Engineer: The target is UniProt Q553D3: NRFKSVNELYSTELSYLNSLLILRDFYFIPMEVEARVTKLFKSEEINKVFSNLKSILQISTEITHLLEERLSVSPVKIGDIFVKFAPIFKIYVEYVNNFDKVAPQLKAMTENPQSKKFFSEQRNKSRVATDINSLLIMPVQRCPRYELLLREILKHTQEDHVEFKNIKSAYESIKDINKYINDR

The starting minibinder is: GSYVRLMIMVKGDSPEKLREFAERVIEEARKLAEKLGGKIRVEVEEDGNRLFIVITIKGLTPEEAKEIAERLKELAEELAKKLGLEVHIFEEIRK

Predicted complex (target, then binder):
């Protein structure tokens, strides 16, 4: 039903945000500290791995916040969020275009035993079994997932529902963004 | 009471113009919050040629929240145009 599909959008956004926070708090920030203090990493290496992660994190933070607010009110209205954020999602092009460089960069860095130890220690501290590569691919997968989630919500939204036009616009906007990302 | 939350993404190639944009928008937000007795929180995140500015003002009446949101949105749009910056604004007002 519609409520279940909207709730899935929210629950997967929260999970996505948590993964982005793990990347920031257990990898990005500690790596920047090591770059300044021990010189274990160069800023250029860190930037190749994470690209514009901070922008993506900020967007997901705001979407999560908005979804929480909207789920507390009936009827639930979320389509306008995605219509308005669709132009902002163009920043995902930068991340996606950089992603083919991430695995080779991480492999090169972990040839250094101290770096390999650092990544292992940070993974243990995060208490998440998922390795950094599996976390870093999540933004590549998120916009396509938004399209599927919005399509499912639209499927369960009757044409006379107050949200029908907004959900349809949201779906079309994200579909266009995914095409834009794929073409670049 | 009511609150307003604005997320402003501004993008441009001039760090100086991005800084001017942020300073002027934040200054106006602080002035409006003080004038109306609201509690303001500002968060800024910089990433390359983008700034994200999140402004939250609590302790307002619904009319005050709506007015602040409209005034800040207008200022941000006018200033971005003047400085040649790209801007996107999302606002939420909650009772």

Analyst: All structures and binding outcomes here are computed predictions, not measurements.

Engineer: Suppose the first trial puts glutamine in place of binder Glu45, which salt-bridges target Lys54. Is that a predicted upgrade?

Analyst: No, more of a wash. Gln45 rests against Lys54, so the charge seems dispensable. The starting design remains the template, our running best.

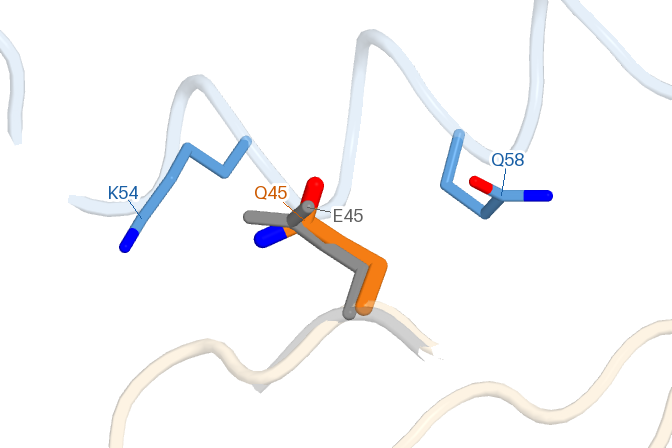
Glutamine (orange) in place of binder Glu45 (gray), with target Lys54 and Gln58 (blue). Here and below, any dashes link polar atoms that lie close in one sampled model; only those that persist from model to model count as bonds in the text.

Engineer: Is predicted binding preserved, improved or reduced with threonine in place of that same Glu45?

Analyst: Improved, and this becomes the template. Thr45 only grazes target Lys54 and Gln58, so contacts don't explain it; threonine's preference for strands may help.

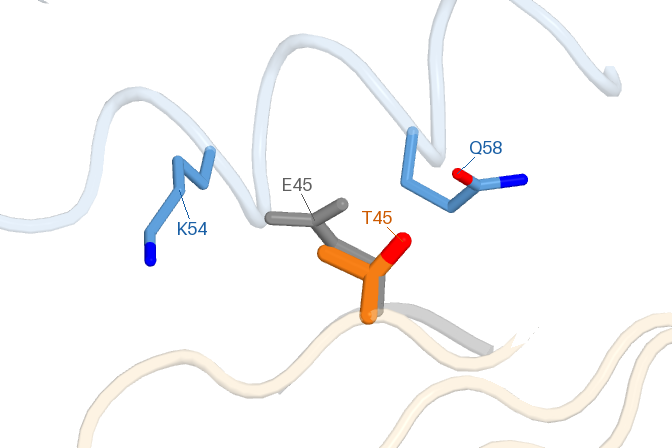
Threonine in place of binder Glu45, with target Lys54 and Gln58.

Engineer: Binder Arg5 salt-bridges target Glu62 and leans on His65. With threonine in place of Arg5, is modelled binding stronger or weaker?

Analyst: Far weaker, with no reliable placement of the binder. Threonine probably lacks the reach and charge to engage Glu62.

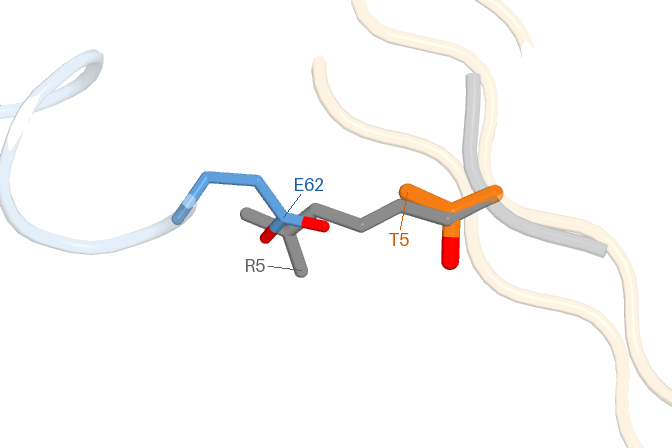
Threonine in place of binder Arg5, with target Glu62 and the old binder overlaid on the new pose.

Engineer: Binder Asp47 hydrogen-bonds to target Ser55 and touches Asn52 and Lys54. Is predicted binding impaired by histidine in place of both Asp47 and Arg5?

Analyst: Yes, severely, and the pose is uncertain. Losing Arg5 could be enough, though this trial doesn't separate the mutations.

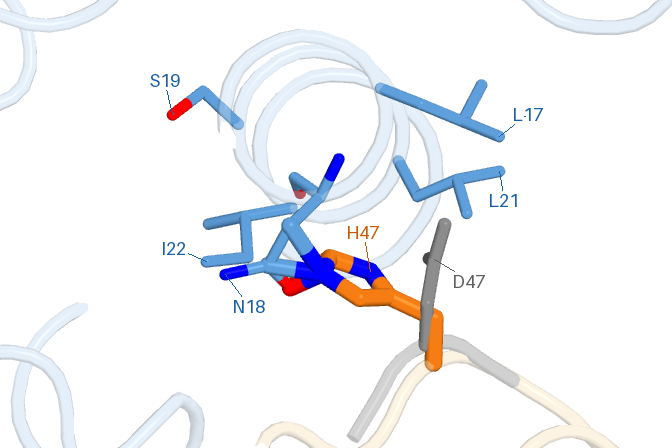
Histidine in place of binder Asp47, old binder overlaid on the new pose, with target Leu17, Asn18, Ser19, Leu21 and Ile22.

Engineer: Binder Met9 touches target Ile88. In which direction does isoleucine in place of Met9 push predicted binding?

Analyst: Sharply downward. Ile9 still meets Ile88, while binder Arg50 loses its salt bridge to target Glu94. That hardly explains so large a drop; perhaps a branched side chain fits poorly.

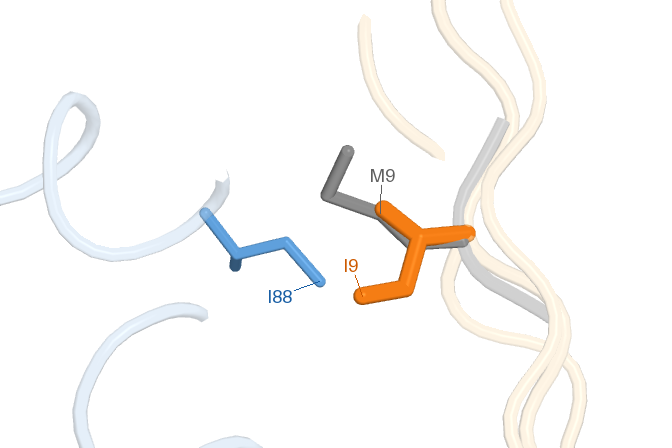
Isoleucine in place of binder Met9, with target Ile88.

Engineer: Suppose we have valine in place of binder His88, which lies against target Pro87 and Ile88. Is an upgrade expected?

Analyst: No, a downgrade. Val88 keeps only Ile88, and binder Met7 loses target Phe85. Valine may be too small to cover this patch.

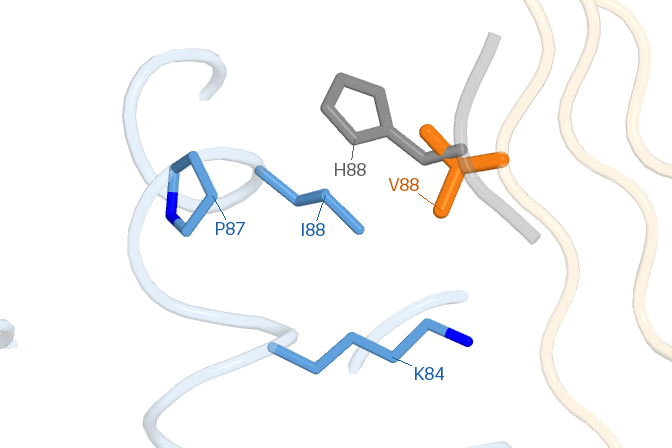
Valine in place of binder His88, with target Lys84, Pro87 and Ile88.

Engineer: Binder Tyr3 just brushes target His65. With arginine in place of Tyr3 and tyrosine in place of His88, is computed binding preserved, improved or reduced?

Analyst: Improved, so both join the template. Arg3 salt-bridges target Glu69, while Tyr88 contacts target Lys84 and Ile88 and hydrogen-bonds to the Lys84 backbone. Charge pairing, the larger ring or both could be responsible.

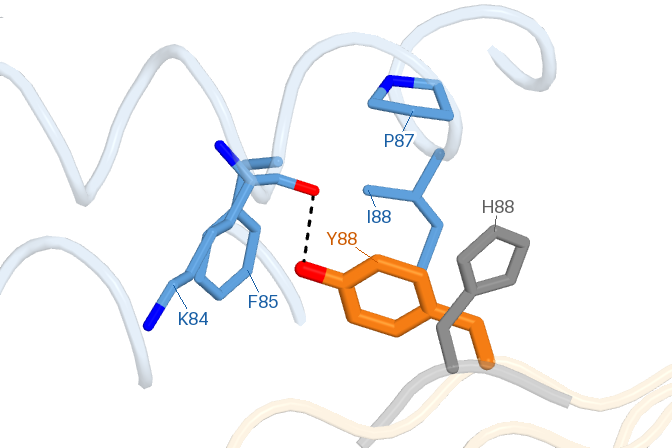
Tyrosine in place of binder His88, with target Lys84, Phe85, Pro87 and Ile88.

Engineer: Binder Met7 touches target Glu62 and Phe85; binder Phe90 covers target Leu66, Ile81, Lys84 and Phe85. With glutamate in place of Met7 and valine in place of Phe90, is predicted binding stronger or weaker?

Analyst: Much weaker, and no trustworthy complex emerges. Glutamate may repel Glu62, and valine offers less nonpolar surface, but neither effect is isolated.

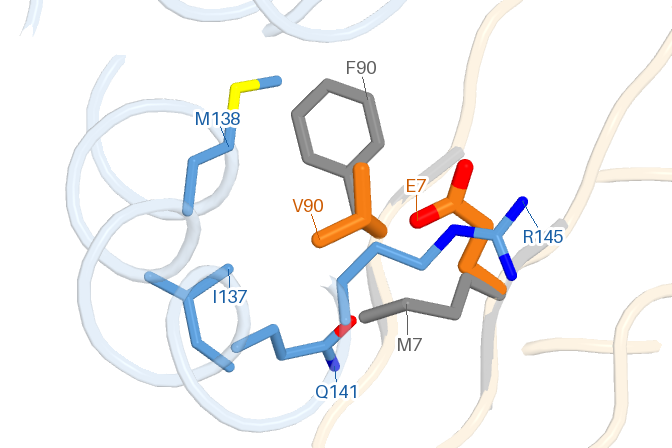
Glutamate in place of binder Met7 and valine in place of Phe90, old binder overlaid on the new pose, with target Ile137, Met138, Gln141 and Arg145.

Engineer: Binder Arg94 now only skims target Glu69. Is modelled binding impaired by valine in place of Arg94?

Analyst: Yes, impaired. Val94 does contact Glu69, but removing a positive charge beside that acid is the likely cost.

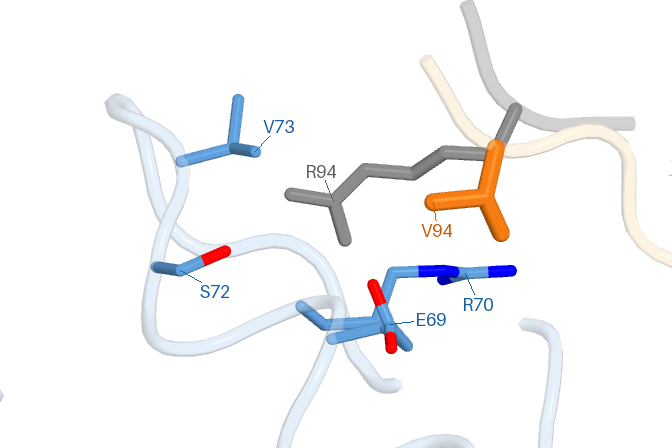
Valine in place of binder Arg94, with target Glu69, Arg70, Ser72 and Val73.

Engineer: Binder Val54 scarcely reaches target Gln58. Which way does tyrosine in place of Val54 push predicted binding?

Analyst: Downward. Tyr54 hydrogen-bonds to Gln58, but binder Thr45 loses its own bond there, and binder Arg5 no longer leans on target His65. The ring may crowd its neighbours.

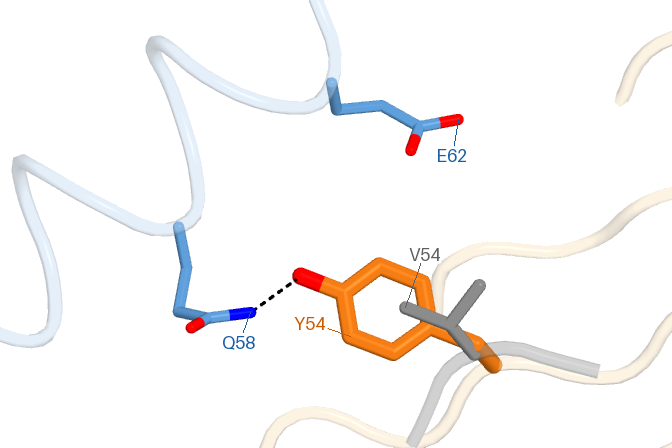
Tyrosine in place of binder Val54, with target Gln58 and Glu62.

Engineer: Suppose the binder takes phenylalanine in place of Met7 and isoleucine in place of Phe90, which both touch target Phe85. Is that a predicted upgrade?

Analyst: Yes, an upgrade, and both enter the template. Phe7 spans target Gln58, Ile59, Glu62 and Phe85, while Ile90 meets target Lys84, Phe85 and Ile88. Together they probably fit the surface around Phe85 more snugly.

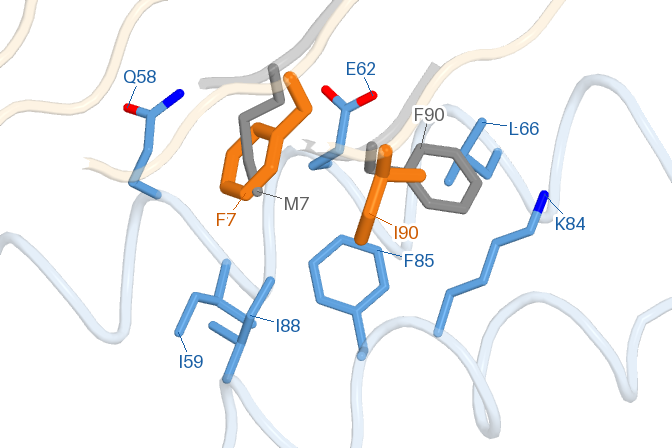
Phenylalanine in place of binder Met7 and isoleucine in place of Phe90, with target Gln58, Ile59, Glu62, Leu66, Lys84, Phe85 and Ile88.

Engineer: Binder Lys11 has no consistent target contact. Is expected binding preserved, improved or reduced with glutamate in place of Lys11?

Analyst: Improved, and the template keeps it. Binder Glu11 and Glu86 both gain salt bridges to target Lys90, so the charge reversal plausibly turns repulsion into attraction.

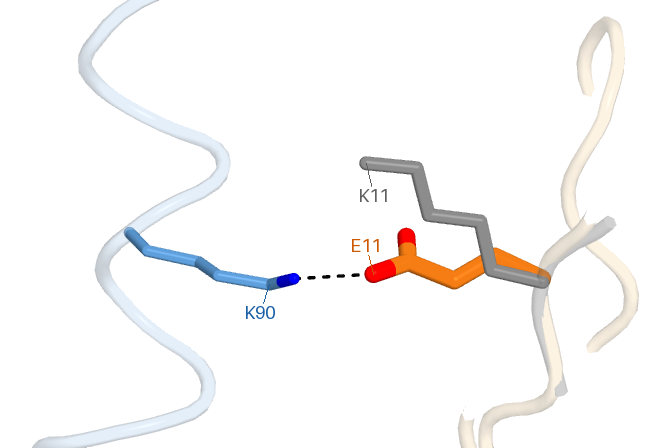
Glutamate in place of binder Lys11, with target Lys90.

Engineer: Binder Ile90 sits against target Lys84, Phe85 and Ile88. With valine in place of Ile90, is computed binding stronger or weaker?

Analyst: Neither; about equal, so the template stands. Val90 loses Ile88 but holds the others. That points toward binder Glu7 as the problem in the earlier pairing with valine, although the background differs.

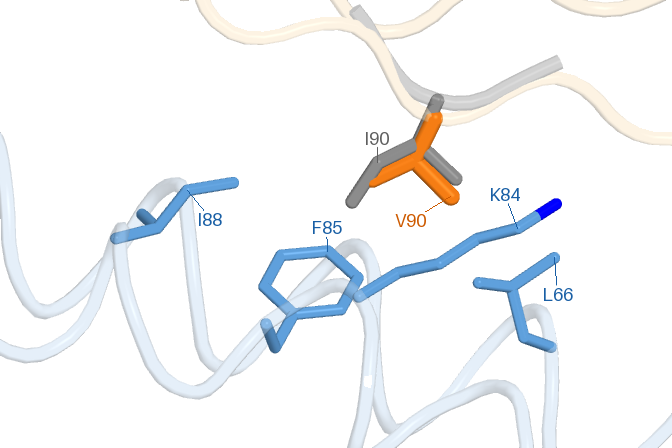
Valine in place of binder Ile90, with target Leu66, Lys84, Phe85 and Ile88.

Engineer: Binder Asp47 still engages target Lys54 and Ser55. Is predicted binding impaired by histidine in place of Asp47 plus tryptophan in place of that same Ile90?

Analyst: Yes, greatly. His47 trades the Ser55 hydrogen bonds for one to the backbone of target Ser51. Trp90 adds target Leu66, Asp80 and Ile81 but loses Ile88, and binder Glu11 loses its salt bridge. Either bulkier residue might shift the binder.

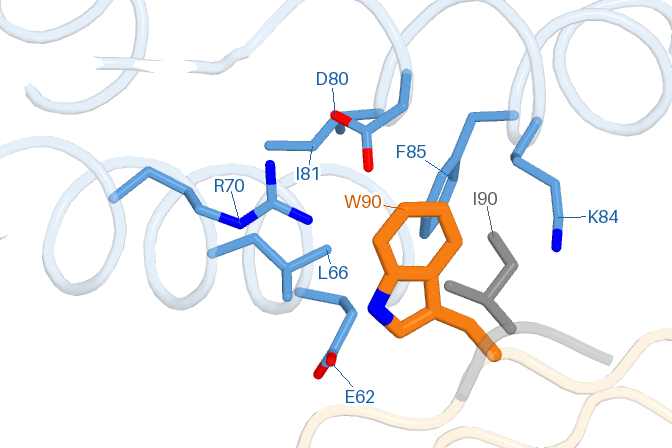
Tryptophan in place of binder Ile90, with target Glu62, Leu66, Arg70, Asp80, Ile81, Lys84 and Phe85.

Engineer: Which design is best overall?

Analyst: The template from the twelfth trial, carrying Arg3, Phe7, Glu11, Thr45, Tyr88 and Ile90. It is predicted to bind far better than the start, with a confidently modelled interface.

Its sequence is: GSRVRLFIMVEGDSPEKLREFAERVIEEARKLAEKLGGKIRVEVTEDGNRLFIVITIKGLTPEEAKEIAERLKELAEELAKKLGLEVYIIEEIRK

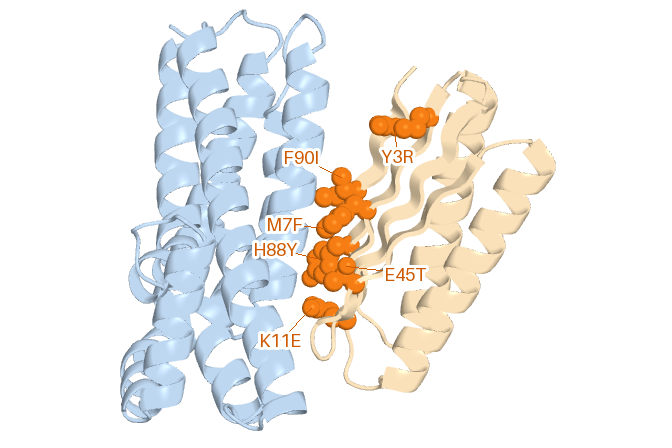
The final complex, target pale blue and binder pale orange, with side chains that differ from the start as orange spheres.

Engineer: What does this target want from a binder?

Analyst: The predictions favor a sheet whose largely nonpolar centre, binder Phe7, Met9, Tyr88 and isoleucine or valine at 90, covers target Ile59, Phe85, Ile88 and Ile91. Around it they favor complementary charges: binder Arg5 for target Glu62, Arg3 and Arg94 for target Glu69, and Glu11 for target Lys90. Compact, polar binder Thr45 and Asp47 hydrogen-bond to target Gln58 and Ser55, respectively.

On the binder, they disfavor removing Arg5 or Arg94, isoleucine at 9, valine at 88 and tyrosine at 54. Glutamate at 7, histidine at 47 and tryptophan at 90 also look risky, though each appears only alongside another mutation.